Client: A lone tyrosine is the only aromatic residue in the helical site I am asking about, on an Arc-like DNA binding domain protein from Acinetobacter.

The target sequence: MSENQKEPQYKLRWTEDLRDKVMNSAKENNRSINQEIIVRLEESFLTKDKEPDNKLIYETLEQNNERLERAMQVIDRLMDKIIEIETNKPTN

The starting minibinder: MREVDKALLAIFADYEAFINKAPKELANIVKAFFYQKKAEILDFLAGVENHEQEKALKKFILKSFRDFKAFQLKAVQEFVPRNNQ

Backbone model:
């Protein structure tokens, strides 16, 4: 409340392409260009290193390892049988 | 080799479904490596003409899956180095 008069200012230099993207987004969001920039910068700090669910990621990796291991077992047994049949034609 | 084709296609389809449901961080890490290995395996399979090449194909497939497992673990540890060491 009491700090409204002292907000710092900075003259931004930007590419035309970036300006157009920001202008379009501001229009979609019914915000001024200045507000659109501020909102996006504030969101960037809230999601900086983002907090991925590391526990879920590692649990999913473990499930994937089990899946790959089963796939290897299927391929190993299947191809062993096929190669053996094609190599050993004689009946027993 | 028709049985191998069906098994490989099923394994690839199952894994692609898994990638589509996995957390984005893991999917982004492994997706390119998976598709590269899938393409290499299918290309090798298309060129098999004899028993020695079948034996080589088997070794290549199994090595590719082992490399994929190792890659996933390493990549996750580098990009998600969280949890206590």
């Amino acid at each position: 409340m009491s700090e409204n008069q002292k907000e710092p200012q900075y003259k931004l230099r930007w590419t035309e392409d970036l300006r157009d993207k920001v202008m379009n987004s501001a229009k979609e969001n019914n915000r001024s260009i200045n507000q659109e920039i501020i909102v996006r910068l504030e969101e960037s700090f809230l999601t900086k290193d983002k907090e991925p669910d590391n526990k879920l990621i590692y649990e999913t990796l473990e499930q994937n390892n089990e899946r790959l291991e089963r796939a290897m077992q299927v391929i190993d047994r299947l191809m062993d049988k096929i190669i053996e049949i094609e190599t050993n034609k004689p009946t027993n | 080799m028709r049985e191998v084709d069906k098994a490989l296609l099923a394994i690839f389809a199952d894994y692609e479904a898994f990638i589509n449901k996995a957390p984005k961080e893991l999917a982004n890490i492994v997706k390119a490596f998976f598709y590269q290995k899938k393409a290499e395996i299918l290309d090798f399979l298309a060129g098999v003409e004899n028993h020695e090449q079948e034996k080589a194909l088997k070794k290549f497939i199994l090595k590719s899956f082992r490399d994929f497992k190792a890659f996933q673990l390493k990549a996750v540890q580098e990009f998600v180095p969280r949890n206590n060491q």

How do they fit together?

Consultant: All structures and outcomes here are computed predictions, and real binding may differ. That tyrosine, target Y58, lies near one end of a largely hydrophobic stripe running through L61, L68, M72, I75 and M79. The binder covers it mainly with helices 1 and 3. Each mutant is compared with the incumbent, the best design so far.

Client: Binder L8, in helix 1, rests against target I75. What does L8→F do?

Consultant: It is predicted to diminish binding, so leucine stays. The mutant cannot be placed reliably on the target, so crowding by the larger ring is only a guess.

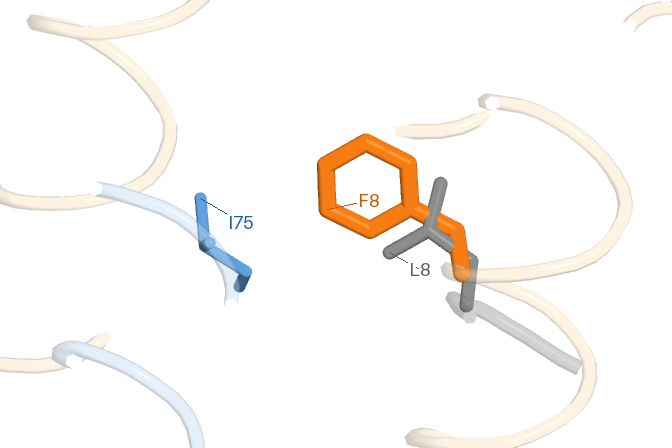
L8→F beside target I75, with the old side chain gray, the new one orange and target residues blue. The close-ups each come from a single predicted structure, whose polar contacts are dashed; the discussion ignores those that don't recur across predictions.

Client: What about F18→G? That helix 1 ring lies against target T60, N64 and R67.

Consultant: A predicted gain, and this mutant becomes the incumbent. Glycine only grazes those residues, while binder V4 picks up target L78 and binder K58 leaves target I83. A bulky hydrophobic ring may suit this polar patch poorly.

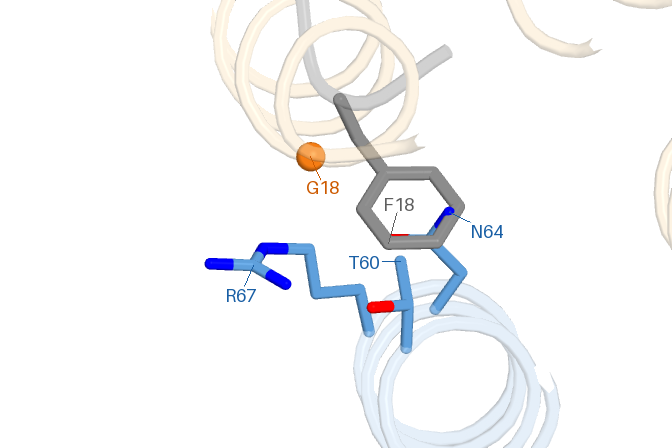
F18→G with target T60, N64 and R67.

Client: V4, also in helix 1, now contacts target L78 and M79. How does V4→A fare?

Consultant: It is predicted to be tolerated, without benefit, so valine remains. Alanine merely brushes target I75, L78, M79 and I82, suggesting that close packing here is dispensable.

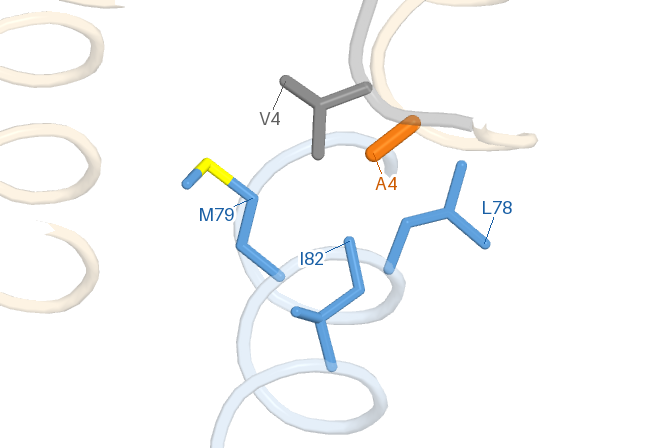
V4→A with target L78, M79 and I82.

Client: And V76→A in helix 3, where valine meets target I57, Y58 and L61?

Consultant: Predicted binding hardly moves, and the incumbent stands. Alanine keeps only faint contact with I57 and Y58; the contacts do not explain why that costs so little.

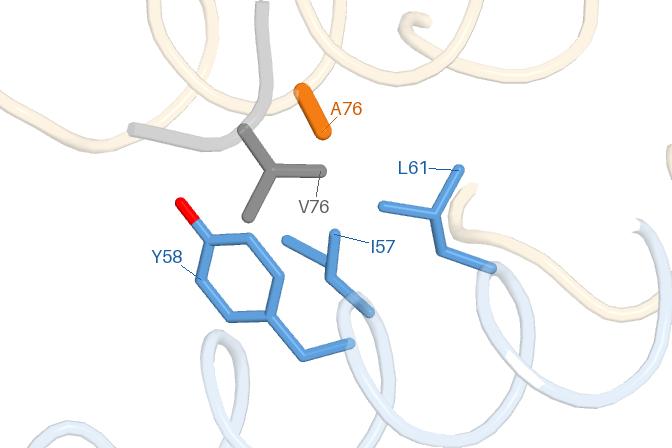
V76→A with target I57, Y58 and L61.

Client: A22, in the loop after helix 1, scarcely reaches target T60. What happens with A22→F?

Consultant: This substitution is predicted to boost binding and is carried forward. The ring settles against target I57, T60 and L61, and target N64 gains hydrogen bonds from binder Q72 and the G18 backbone. The larger side chain probably fills space that alanine leaves empty.

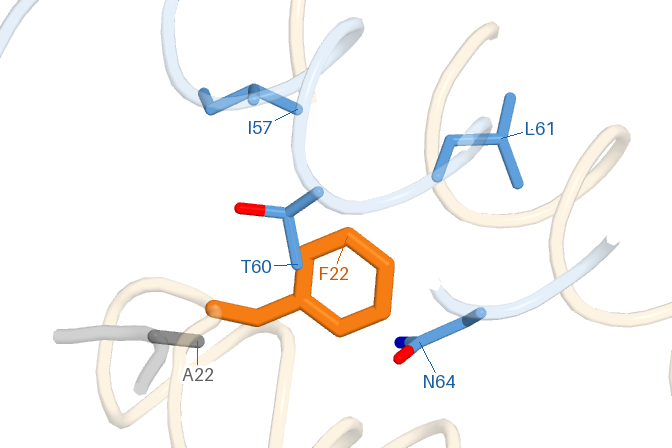
A22→F with target I57, T60, L61 and N64.

Client: Consider E3→K + Q72→I. In helix 1, E3 touches target L78; in helix 3, Q72 touches target L61 and hydrogen-bonds to N64 and N65.

Consultant: The pair is predicted to be severely damaging, and neither is kept. K3 and I72 retain the packing, but the hydrogen bonds vanish, and target L68 trades binder K69 for F65. Isoleucine cannot satisfy the asparagines' amides, a plausible cause, though the charge reversal at position 3 may contribute.

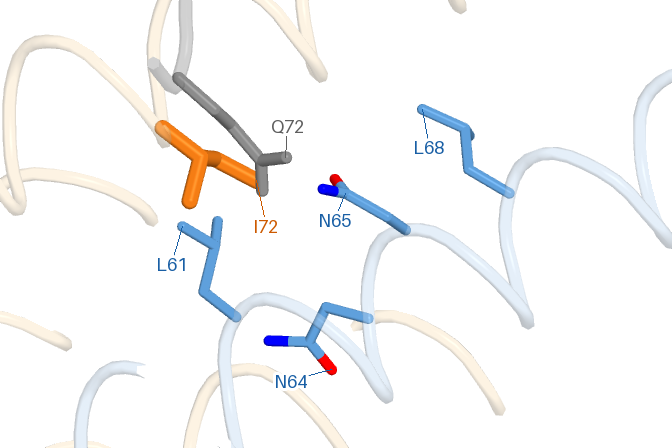
Q72→I with target L61, N64, N65 and L68.

Client: What of H51→M + F68→M, both in helix 3? H51 contacts target I83 and T87, and binder F68 contacts target L68.

Consultant: Together they are predicted to be advantageous, and both join the incumbent. M51 lies against target I83 and E86, while M68 keeps target L68. Binder V4 adds target I82, binder K69 packs against target E69, and binder E54 no longer sits close to the like-charged target E86. Flexible methionines may fit more easily, but neither can be credited alone.

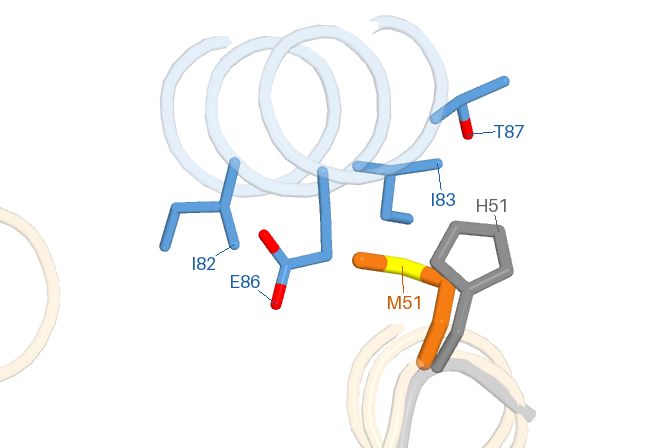
H51→M with target I82, I83, E86 and T87.

Client: L73 in helix 3 just skims target L61. Does L73→T matter?

Consultant: No appreciable change is predicted, so leucine stays. Threonine skims target L61 and N65, as expected of a peripheral position.

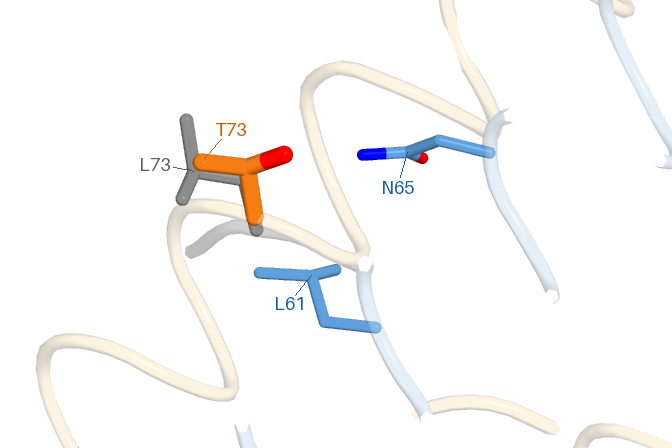
L73→T with target L61 and N65.

Client: How about the loop substitutions F22→L + N83→Q? F22 covers target I57, T60 and L61, while binder N83 has no stable partner.

Consultant: They are predicted to be neutral and are not adopted. L22 holds only T60, Q83 brushes target E51, and binder Q72 loses its bond to target N65. The ring's full reach seems unnecessary.

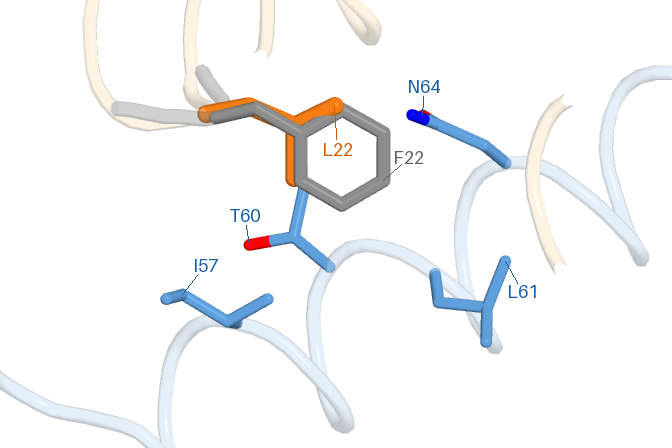
F22→L with target I57, T60, L61 and N64.

Client: And Q77→V, at a helix 3 position with no lasting target contact?

Consultant: Neither a predicted gain nor a loss, so glutamine remains. Valine also stays out of the interface, which likely explains it.

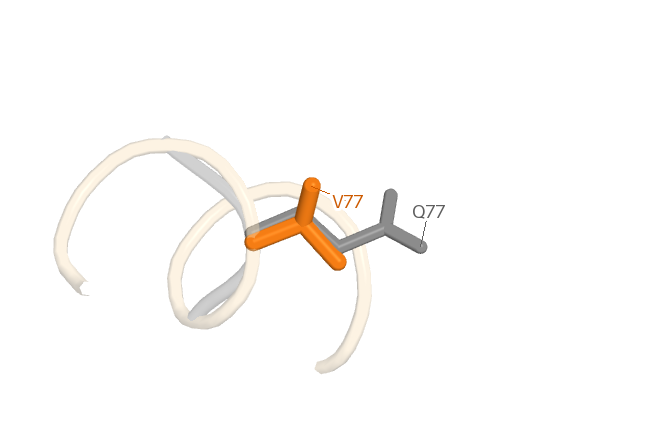
Q77→V, with no target residue near enough to draw.

Client: Take P23→N + F65→L. The loop proline touches target I57, and F65 in helix 3 sits on target A71 and M72.

Consultant: Predicted binding stays level, and the incumbent holds. N23 only grazes I57, while L65 keeps both partners. Binder D14 gains a backbone hydrogen bond to target R67, but packing is lost between V4 and target L78, and between K69 and target E69. Leucine may supply enough hydrophobic surface, or the changes may cancel.

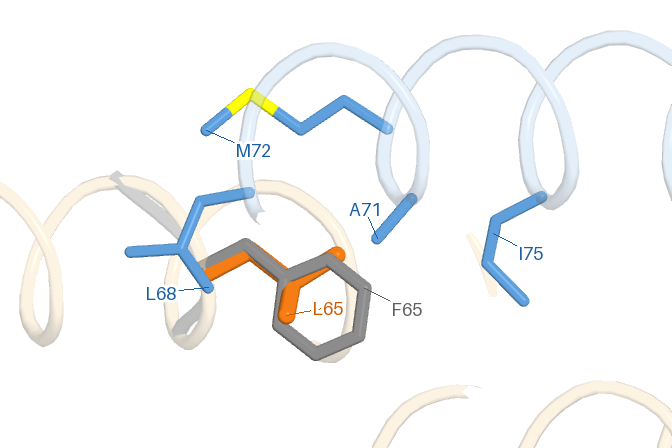
F65→L with target L68, A71, M72 and I75, the old binder overlaid on the new pose.

Client: Returning to L73 and its glancing contact with target L61, what does L73→Y give?

Consultant: It is predicted to be tolerated, but is not carried forward. Tyrosine makes the same marginal contact, so side-chain size appears unimportant here.

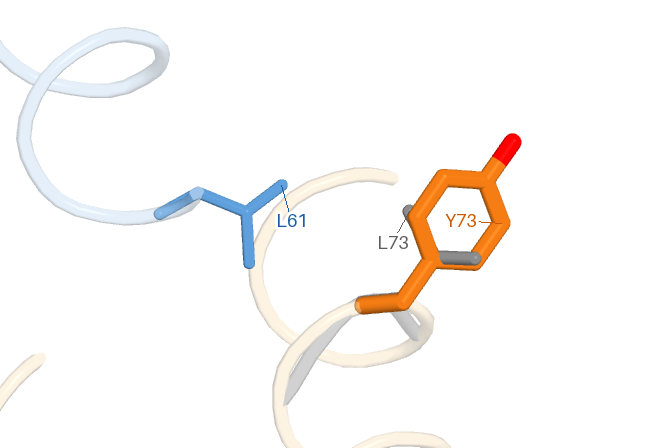
L73→Y with target L61.

Client: What about E3→D + E54→D? E3 now touches target L78 and forms a salt bridge with K81; E54, in helix 3, lightly meets target M79 and I82.

Consultant: The prediction is essentially unchanged, so both glutamates stay. D3 keeps L78 but loses the bridge, and D54 rests on M79 close to the negative target E86. Either these effects are minor or they offset one another.

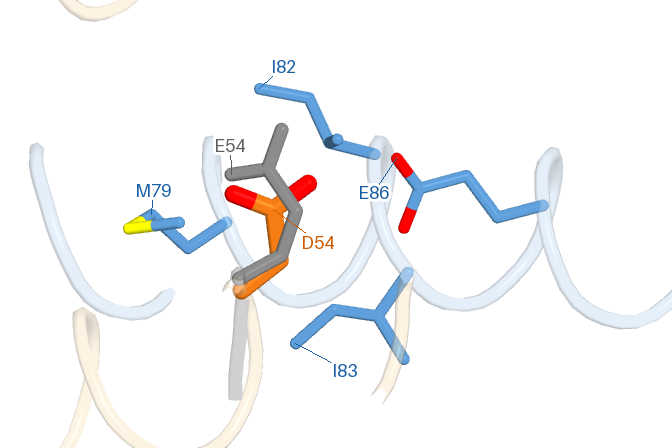
E54→D with target M79, I82, I83 and E86.

Client: In the loop, F22 contacts target I57, T60 and L61, and P23 contacts I57. How does F22→Y + P23→L compare?

Consultant: Expected binding is much the same, leaving the incumbent in place. Y22 lies on I57 and T60 and hydrogen-bonds to the L61 backbone. L23 hardly reaches target D53, and binder Q72 loses its bond to target N65. Tyrosine apparently fills the space about as well as phenylalanine.

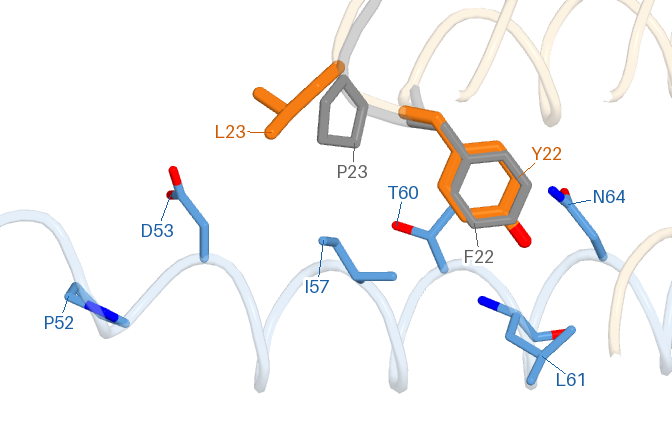
F22→Y + P23→L with target P52, D53, I57, T60, L61 and N64.

Client: And F22→M alone, replacing that ring on target I57, T60 and L61?

Consultant: It is predicted to be neutral, and phenylalanine stays. Methionine packs only against T60, the partner it shares with leucine, tyrosine and phenylalanine. Enough bulk to reach T60 may matter more than aromaticity.

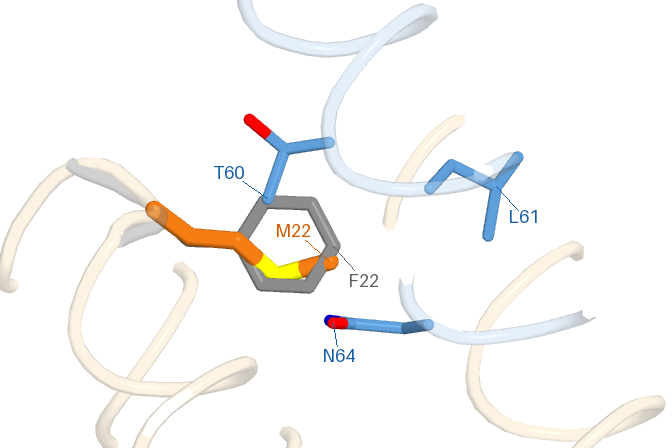
F22→M with target T60, L61 and N64, the old binder overlaid on the new pose.

Client: Binder N83, in its loop, has no regular target partner. What follows from N83→Y?

Consultant: No real shift in predicted binding, so it is not kept. Tyrosine reaches target T47, outside the main site, where a contact seems to add little.

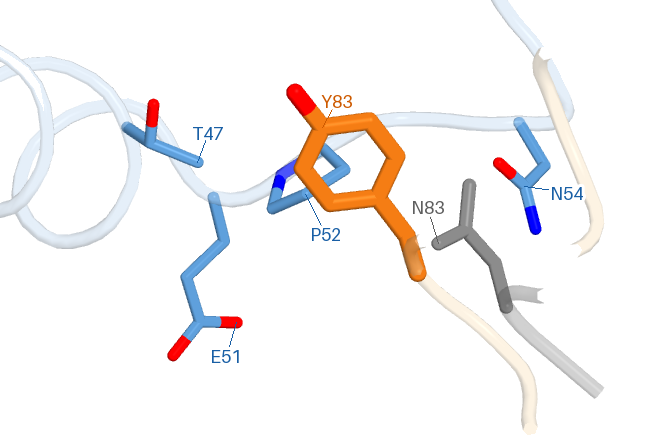
N83→Y with target T47, E51, P52 and N54.

Client: Which design comes out best overall?

Consultant: The one carrying F18→G + A22→F + H51→M + F68→M, a large predicted gain over the start, with a confidently modelled interface.

Its sequence: MREVDKALLAIFADYEAGINKFPKELANIVKAFFYQKKAEILDFLAGVENMEQEKALKKFILKSFRDMKAFQLKAVQEFVPRNNQ

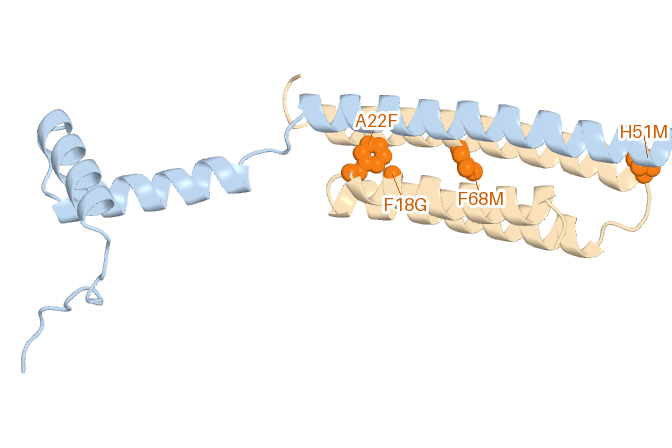
The whole final complex, target pale blue and binder pale orange, with side chains that differ from the start as orange spheres.

Client: So what does this target want from a binder?

Consultant: The predictions favor a hydrophobic face along the target's stripe. Binder L8, I11, I61 and L62 surround target I75, F65 covers target A71 and M72, and V76 and V80 meet target I57 and Y58. They also favor glycine over phenylalanine at binder position 18, a sizeable, mostly hydrophobic residue at 22, and methionines at 51 and 68, judged as a pair.

Polar target residues have polar partners: binder Q72 hydrogen-bonds to N64 and N65, although the N65 bond looks dispensable. Salt bridges join binder D14 to target R67, K58 to target D76 and D80, and K69 to target E69, though no mutant tests them. Binder positions 73, 77 and 83 appear permissive. The predictions argue against phenylalanine at 8 or 18, and most strongly against combining lysine at 3 with isoleucine at 72.